The target is a DUF1249 domain-containing protein from Gammaproteobacteria.

Target sequence: MSHTIQRRHIHDLRRLHEVNYQLVMQLIPDMLNMGDAAVSRVREGDDLHLQIIERSPYTTALSLTHHFQAGSIRLPVPDLWLRVYHDVCVAEAIAQLDGNSPAHARAYDWHEGLDTDIKRKLNIFTEKWLRHCLQQGHSFHS

Starting minibinder: MIDYFIKLPLDKFPDKFIKYVIGMTEEELEEVLADIREEQGESPEDLEFELVALEFIVKKILRKKRQ

Co-folded model of the target and the binder:
Amino acid sequence: MSHTIQRRHIHDLRRLHEVNYQLVMQLIPDMLNMGDAAVSRVREGDDLHLQIIERSPYTTALSLTHHFQAGSIRLPVPDLWLRVYHDVCVAEAIAQLDGNSPAHARAYDWHEGLDTDIKRKLNIFTEKWLRHCLQQGHSFHS
Amino acid sequence: MIDYFIKLPLDKFPDKFIKYVIGMTEEELEEVLADIREEQGESPEDLEFELVALEFIVKKILRKKRQ
């Protein structure tokens, strides 16, 4: 019986980053020419909130999340921080943000992202969630 | 219990799960988190998204209660 090895490695993550770039650019086609904050509303789905956190010549850092109400608490979920590298056409989910603070987002250090398995799981989640948002009809300008 | 939530449609399970866990104590939330992580170790890759989403929710609520 041949042994099939399904291993997490850099090539799998790179392909995922390339897919996520395609998805995020479908969701946010005017990313380079829009304001720093926007909300996408659809008839049958939760509002999707976008915040541009940082703009650099070839990269954009942004957050995407829904806001859920639970009693008196407003909870951003999944509250993802994405970095988009326009020069190489990849996007990666780096971390789950805590409260959408840009200072807090910059405080995430490399150590939280060192485990390849955790990075892979976060970016698989991101792919499925971005597809879900697109399927629901979300767009930040069409 | 985790099985129930991961089978809900994607547009419904975050809201229903948040309402279910928001009133729990930190000890109860830690137990739910442990259950989610145990399920992650046993689950095929196709359930990874739902379990990660549940973990995110519990972690955010725990963080908020500890502030």

Every structure and every effect on binding described here is computed rather than measured.

How does predicted binding respond to tryptophan in place of the binder's Glu48 and methionine in place of Ala53?

Prediction: It improves greatly, and this becomes the working design. Both positions lie on the binder's fourth helix. Glu48 only grazes the target's Lys121 and Ile124, whereas tryptophan lies against both. Methionine keeps alanine's contact with the target's Phe125. Burying more nonpolar surface probably helps, though the two substitutions cannot be credited separately.

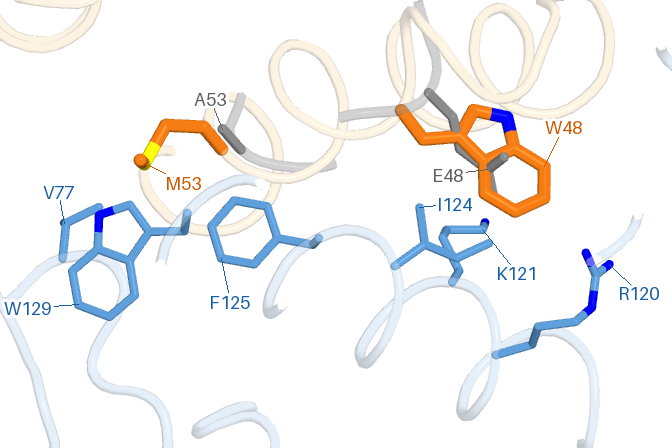
Trp48 and Met53 near the target's Lys121, Ile124 and Phe125, with old side chains gray, new ones orange and target residues blue. Here and below, any dashes link polar atoms that lie close in one sampled model; the discussion ignores those that don't recur across predictions.

Would isoleucine in place of Leu10, asparagine in place of Asp11 and proline in place of Lys19 be a step backward?

Prediction: Yes, binding worsens. Loop position 10 still meets the target's His132, position 11 stays peripheral, and neither residue at 19 has a steady contact. The contacts explain little, but proline may disturb the binder's second helix.

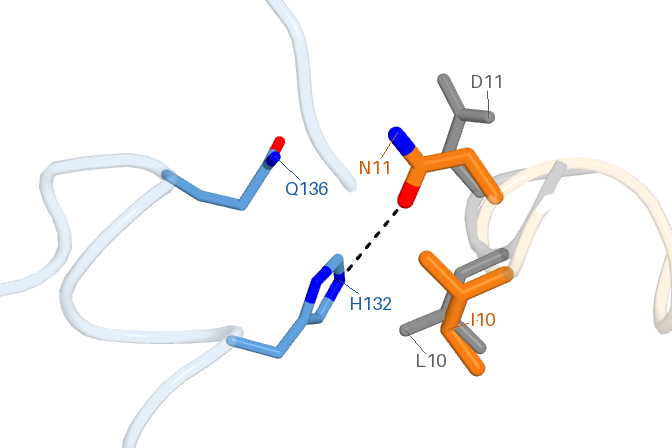
Ile10 and Asn11 near the target's His132 and Gln136.

Is binding lost with tyrosine in place of both Ile18 and Phe56, glutamate in place of Trp48 and glutamate in place of Lys60?

Prediction: Yes, it declines steeply, and the binder docks differently. Position 18 leaves the target's Phe68 and Leu75, and position 56 leaves its Leu122 and Phe125. Glu48 pairs with the target's Lys121 but gives up Ile124, while the charge reversal at 60 removes a salt bridge to the target's Asp79.

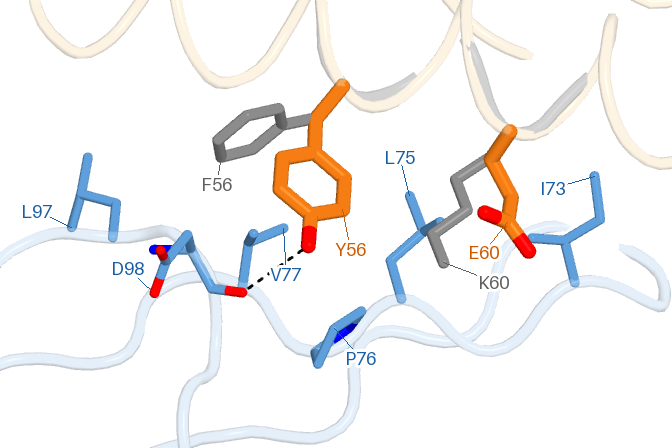
Tyr56 and Glu60 near the target's Ile73, Pro76 and Asp98, with the old binder laid onto the new pose.

What happens to binding with isoleucine in place of Leu10, asparagine in place of Asp11, valine in place of Ile61 and lysine in place of Arg63?

Prediction: It improves, and all four substitutions carry forward. The contacts offer no clear reason: Ile10 stays on the target's His132, while the other three only brush the surface. The two loop substitutions also appear in the second round, which casts further suspicion on that round's proline.

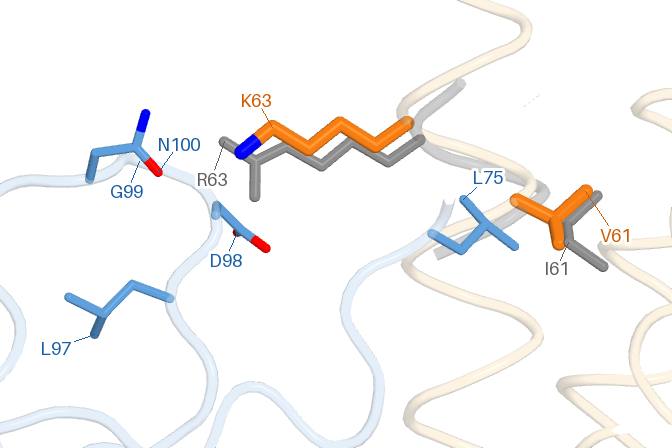
Val61 and Lys63 near the target's Leu75, Asp98 and Asn100.

Would arginine in place of both Pro14 and Asp15, with leucine in place of Lys59, set the binder back?

Prediction: No, it is a step forward, giving a new working design. Pro14 and Asp15, on the second helix, rest on the target's Phe68. Both arginines form salt bridges with its Asp46, and Arg14 also meets its His66 and hydrogen-bonds to its Val77 backbone. Leu59 only skims the target's Gln96. Better charge matching plausibly contributes.

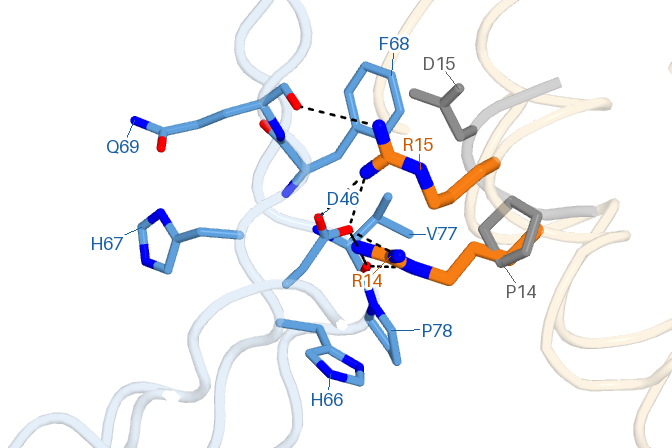
Arg14 and Arg15 near the target's Asp46, His66, Phe68 and Val77.

Does binding suffer with leucine in place of Arg15 and threonine in place of Ile18?

Prediction: No, it is roughly preserved, and the working design stays. Both new side chains move from the target's Phe68 to its Ala70, and both salt bridges to its Asp46 disappear. The contacts do not explain why this costs so little.

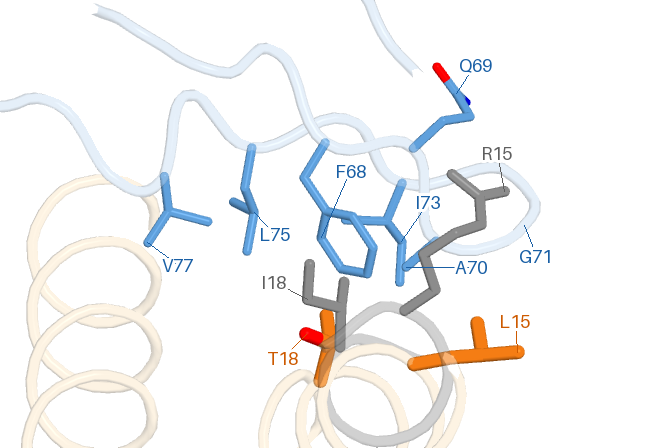
Leu15 and Thr18 near the target's Phe68, Ala70 and Leu75.

How is binding affected by histidine in place of Asn11 and glycine in place of Arg15?

Prediction: It is essentially unaffected, so neither is adopted. His11 has no steady partner, and glycine gives up the bridge to the target's Asp46, while the binder's Arg14 gains a hydrogen bond to the target's His66 backbone. Arg15 appears dispensable.

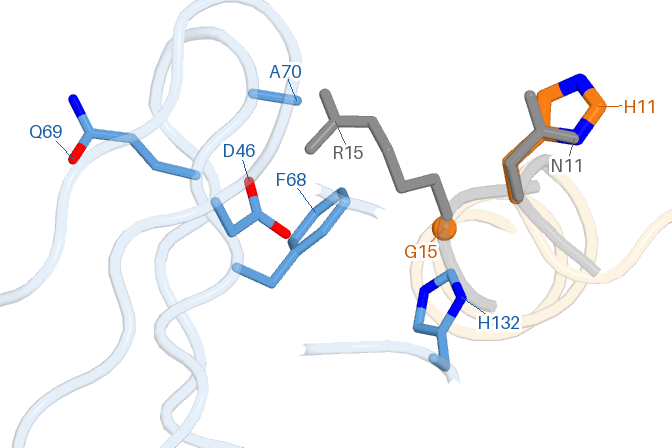
His11 and Gly15 near the target's Asp46, Phe68 and His132.

Would aspartate in place of both Asn11 and Arg15, proline in place of Arg14 and alanine in place of Met53 be a step backward?

Prediction: Yes, a large one. These four reversions remove both bridges to the target's Asp46 and the hydrogen bond to its Val77. Met53 lies against the target's Pro78 and Phe125, whereas alanine scarcely reaches Phe125. Since Arg15 can be spared, positions 14 and 53 are likely suspects, although aspartate at 15 may also be unwelcome.

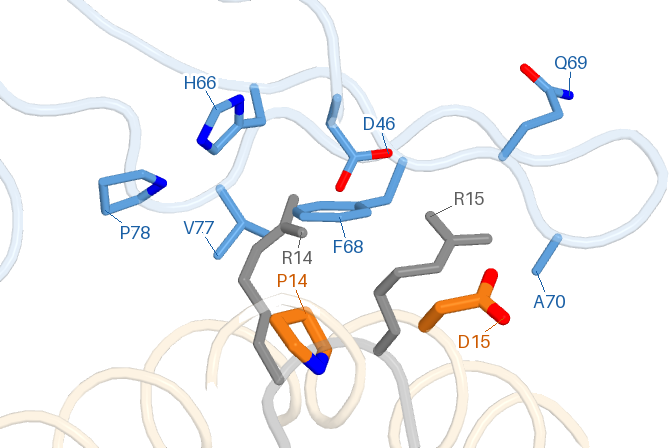
Pro14 and Asp15 near the target's Asp46, His66, Phe68 and Val77.

Is binding lost with valine in place of Asn11, lysine in place of Ile18, histidine in place of Gln40 and isoleucine in place of Glu45?

Prediction: Yes, it declines sharply, and no reliable pose emerges, so any explanation is tentative. In the working design, Gln40 hydrogen-bonds to the target's Lys121, and Glu45, on the fourth helix, forms a salt bridge with its Arg120. Lysine at 18 would also bring charge to the target's nonpolar Phe68 and Leu75.

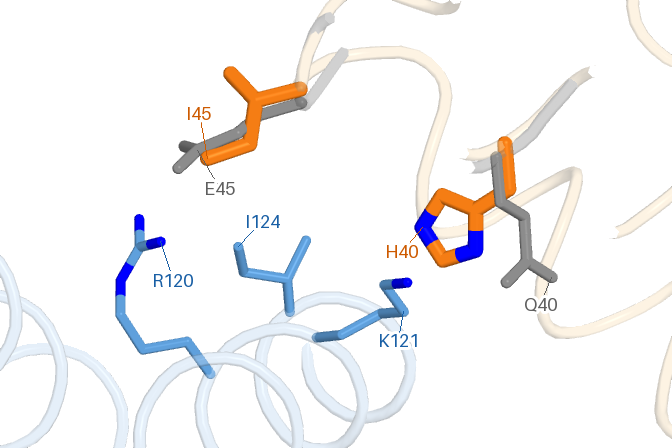
His40 and Ile45 near the target's Arg120, Lys121 and Ile124, with the variant laid onto the earlier pose.

How does binding fare with glycine in place of Glu45, proline in place of Phe49, alanine in place of Ile57 and glutamine in place of Lys60?

Prediction: It drops a long way. The bridges to the target's Arg120 and Asp79 vanish, position 49 loses its Trp129, and Ala57 hardly reaches its Val77. Glycine and proline may also destabilize the fourth helix, which supplies most of the interface.

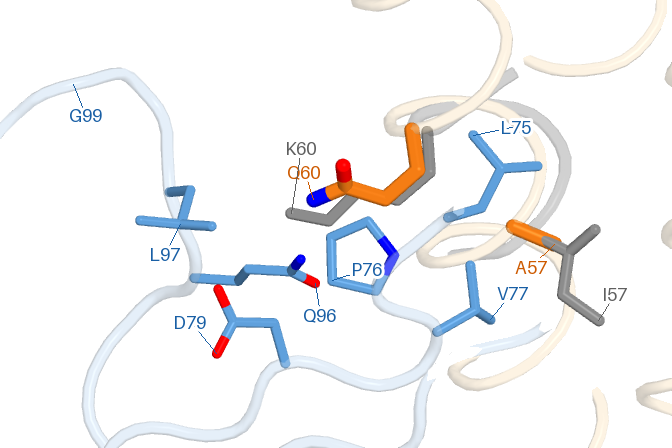
Ala57 and Gln60 near the target's Pro76, Val77 and Asp79.

Would valine in place of Arg15 and tryptophan in place of Lys60 be a setback?

Prediction: Yes, binding worsens and the pose shifts. Val15 moves to the target's Ala70. Tryptophan covers the target's Leu75, Pro76 and Val77, but loses lysine's bridge to Asp79 and hydrogen bond to the Leu97 backbone. Bulk seems a poor substitute for that well-placed charge.

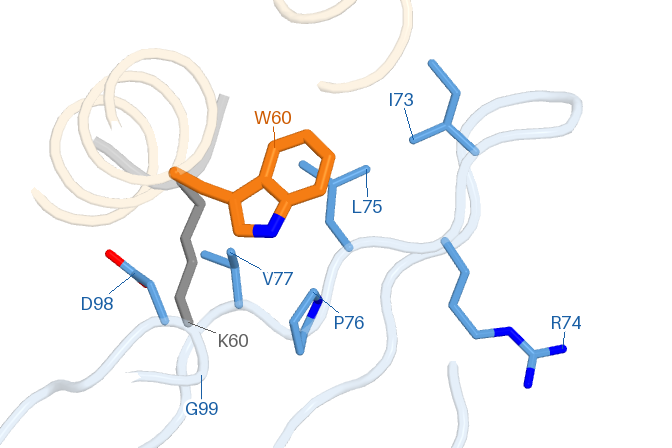
Trp60 near the target's Leu75, Pro76, Val77 and Asp98.

Does binding fall away with alanine in place of Arg15, leucine in place of Ile18 and asparagine in place of Glu45?

Prediction: Yes, markedly. Leu18 keeps the target's Phe68 and Leu75 and adds its Ala70 and Ile73, but Ala15 cannot pair with its Asp46, and Asn45 loses its Arg120 and Ile124. Given the earlier tolerance at 15 and 18, the missing glutamate is the likeliest cause.

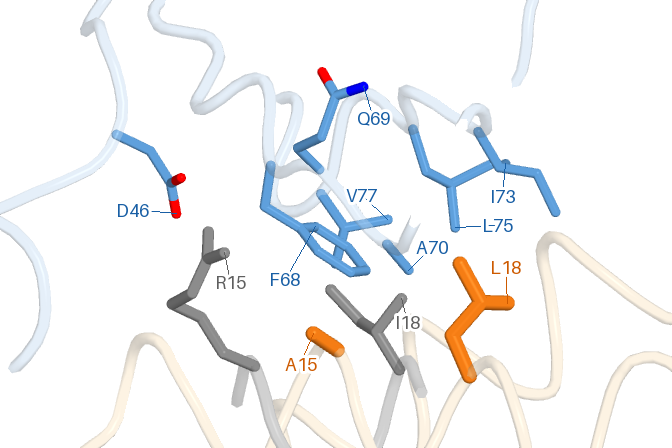
Ala15 and Leu18 near the target's Phe68, Ala70, Ile73 and Leu75.

What becomes of binding with threonine in place of Arg14, phenylalanine in place of Arg15 and aspartate in place of Trp48?

Prediction: It weakens greatly, and the binder shifts. Thr14 rests on the target's Phe68 without arginine's polar links, while Phe15 and Asp48 find no lasting partners. Losing tryptophan's cover over the target's Lys121 and Ile124 probably adds to the damage.

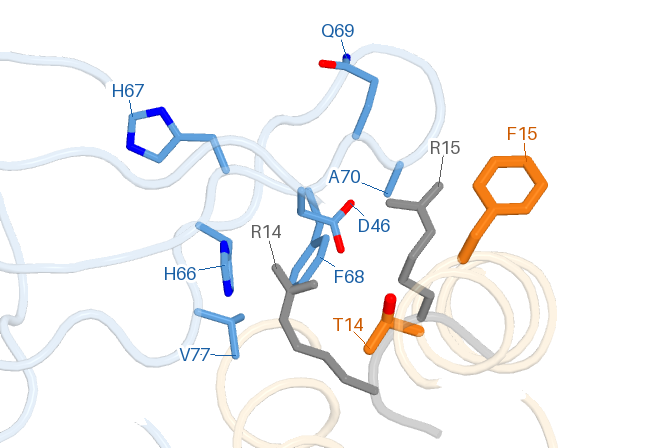
Thr14 and Phe15 near the target's Asp46, His66 and Phe68.

Would glutamate in place of Gln40 and phenylalanine in place of Glu45 be a step backward?

Prediction: Yes, a big one. Glu40 turns a hydrogen bond with the target's Lys121 into a salt bridge, while Phe45 lies on its Ile124 and Lys128 and abandons Arg120. The binder's Phe56 also loses the target's Leu80 and Leu122. An acid at 40 apparently cannot stand in for one at 45.

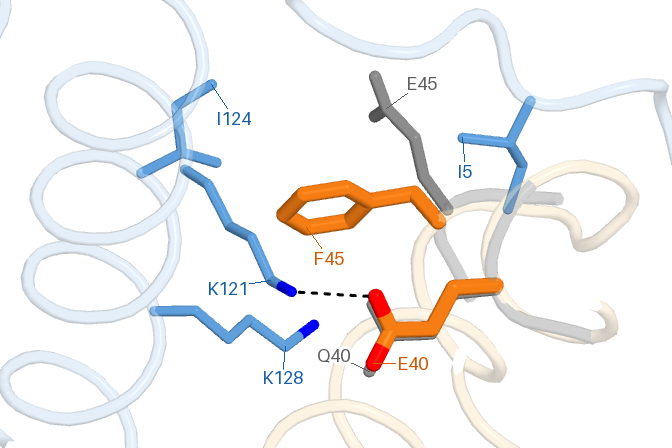
Glu40 and Phe45 near the target's Lys121, Ile124 and Lys128, with the old binder laid onto the new pose.

Is binding lost with asparagine in place of Glu45, glycine in place of the binder's Asp46 and tryptophan in place of Phe49?

Prediction: Yes, it declines heavily. Trp49 keeps the target's Phe125, Lys128 and Trp129 and adds His132, but positions 45 and 46 disengage, losing the Arg120 bridge and a backbone hydrogen bond to Lys128. Removing two acids beside this basic patch probably outweighs the larger ring.

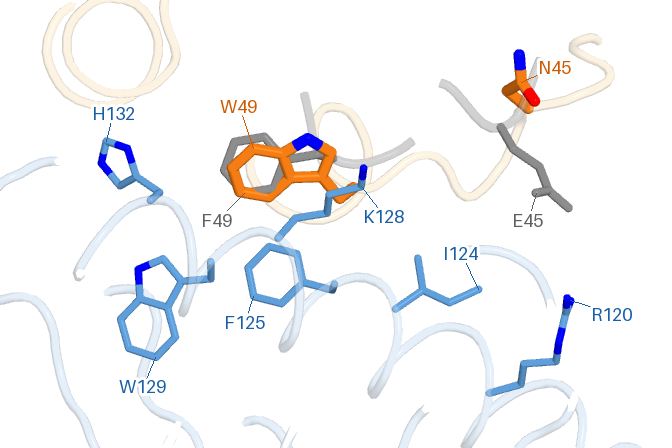
Asn45 and Trp49 near the target's Arg120, Phe125, Lys128 and Trp129.

How is binding affected by asparagine in place of Arg15 and tryptophan in place of Glu45?

Prediction: It goes down. Asn15 has no steady contact, and Trp45 settles on the target's Ile124 and Lys128 without pairing with Arg120. The pose moves, drawing the binder's Arg14 off the target's His66 and Val77. The ring may recover only part of what glutamate provides.

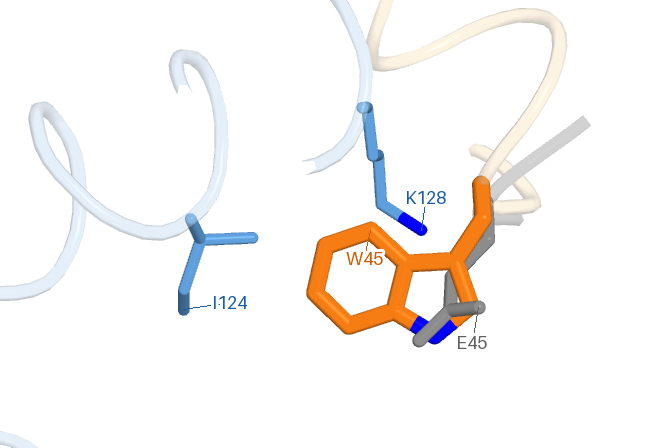
Trp45 near the target's Ile124 and Lys128, with the old binder laid onto the new pose.

Would glutamine in place of Arg15, isoleucine in place of Phe56 and tyrosine in place of Lys60 set the binder back?

Prediction: Yes, substantially. Gln15 keeps the target's Phe68 but not its Asp46. Ile56 retains the target's Phe125 but misses Leu80 and Leu122, suggesting that phenylalanine's reach matters. Tyr60, like tryptophan earlier, lies on the target's strand without bridging to Asp79.

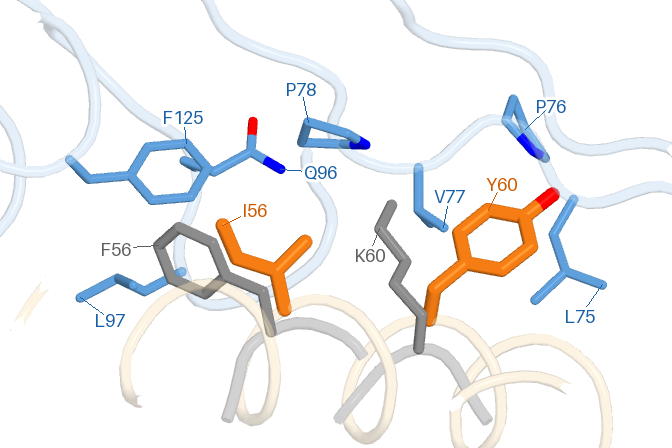
Ile56 and Tyr60 near the target's Leu75, Val77, Gln96 and Phe125.

Does binding suffer with histidine in place of Lys19, methionine in place of Ile22 and serine in place of Glu45?

Prediction: Yes, severely. His19 trades the target's Phe68 for a hydrogen bond to its Ala70 backbone, and Met22 loosens the contact with its Ile73. Ser45 hydrogen-bonds to the target's Lys128, which seems inadequate compensation for leaving Arg120.

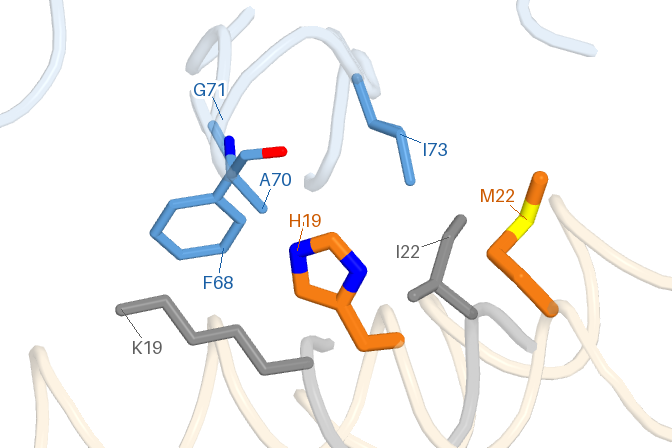
His19 and Met22 near the target's Phe68, Ala70 and Ile73.

How does binding respond to aspartate in place of Glu45 and glutamate in place of Lys64?

Prediction: It goes down sharply. Aspartate keeps the charge but is one carbon shorter, and it pairs with the target's Lys128 instead of Arg120. Glu64 loses a faint contact with the target's Arg74 and Leu75, and the binder's Arg14 parts from the target's Asp46. Length may matter as well as charge at 45, though the second substitution could contribute.

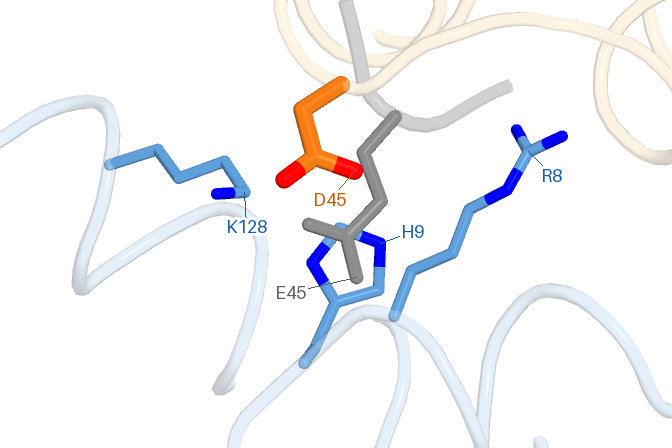
Asp45 near the target's Arg8, His9 and Lys128, with the old binder laid onto the new pose.

The best design overall is the working design from the fifth round, with a confidently modelled interface and far better predicted binding than the start. It carries Ile10, Asn11, Arg14, Arg15, Trp48, Met53, Leu59, Val61 and Lys63.

Final sequence: MIDYFIKLPINKFRRKFIKYVIGMTEEELEEVLADIREEQGESPEDLWFELVMLEFIVLKVLKKKRQ

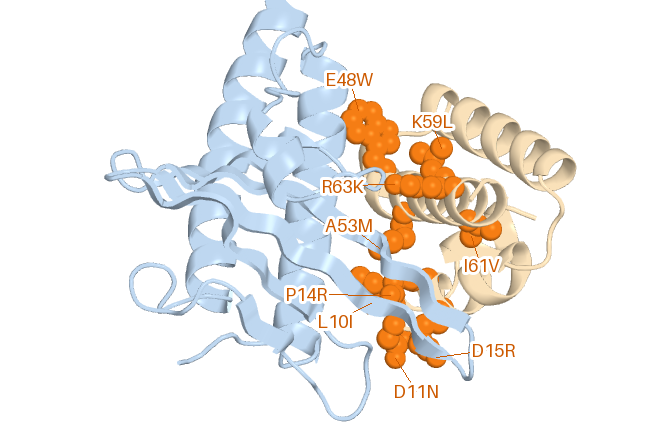
The final complex, with the target pale blue, the binder pale orange and side chains that differ from the start as orange spheres.

The predictions favor a nonpolar face along the binder's fourth helix: tryptophan at 48 over the target's Lys121 and Ile124, with phenylalanines at 49 and 56 and methionine at 53 around its Phe125. Ile18 and Ile57 cover the target's Phe68, Leu75 and Val77.

Around that core, they favor long, matching charges: glutamate at 45 for the target's Arg120, lysine at 60 for its Asp79, and arginine at 14 reaching its Asp46 and Val77 backbone. Position 15 is more forgiving. Every variant that replaces Glu45 or Lys60 fares worse, although always alongside other substitutions. The predictions argue against trading those two charges for bulk, shrinking the core side chains, or adding proline to the contact helices.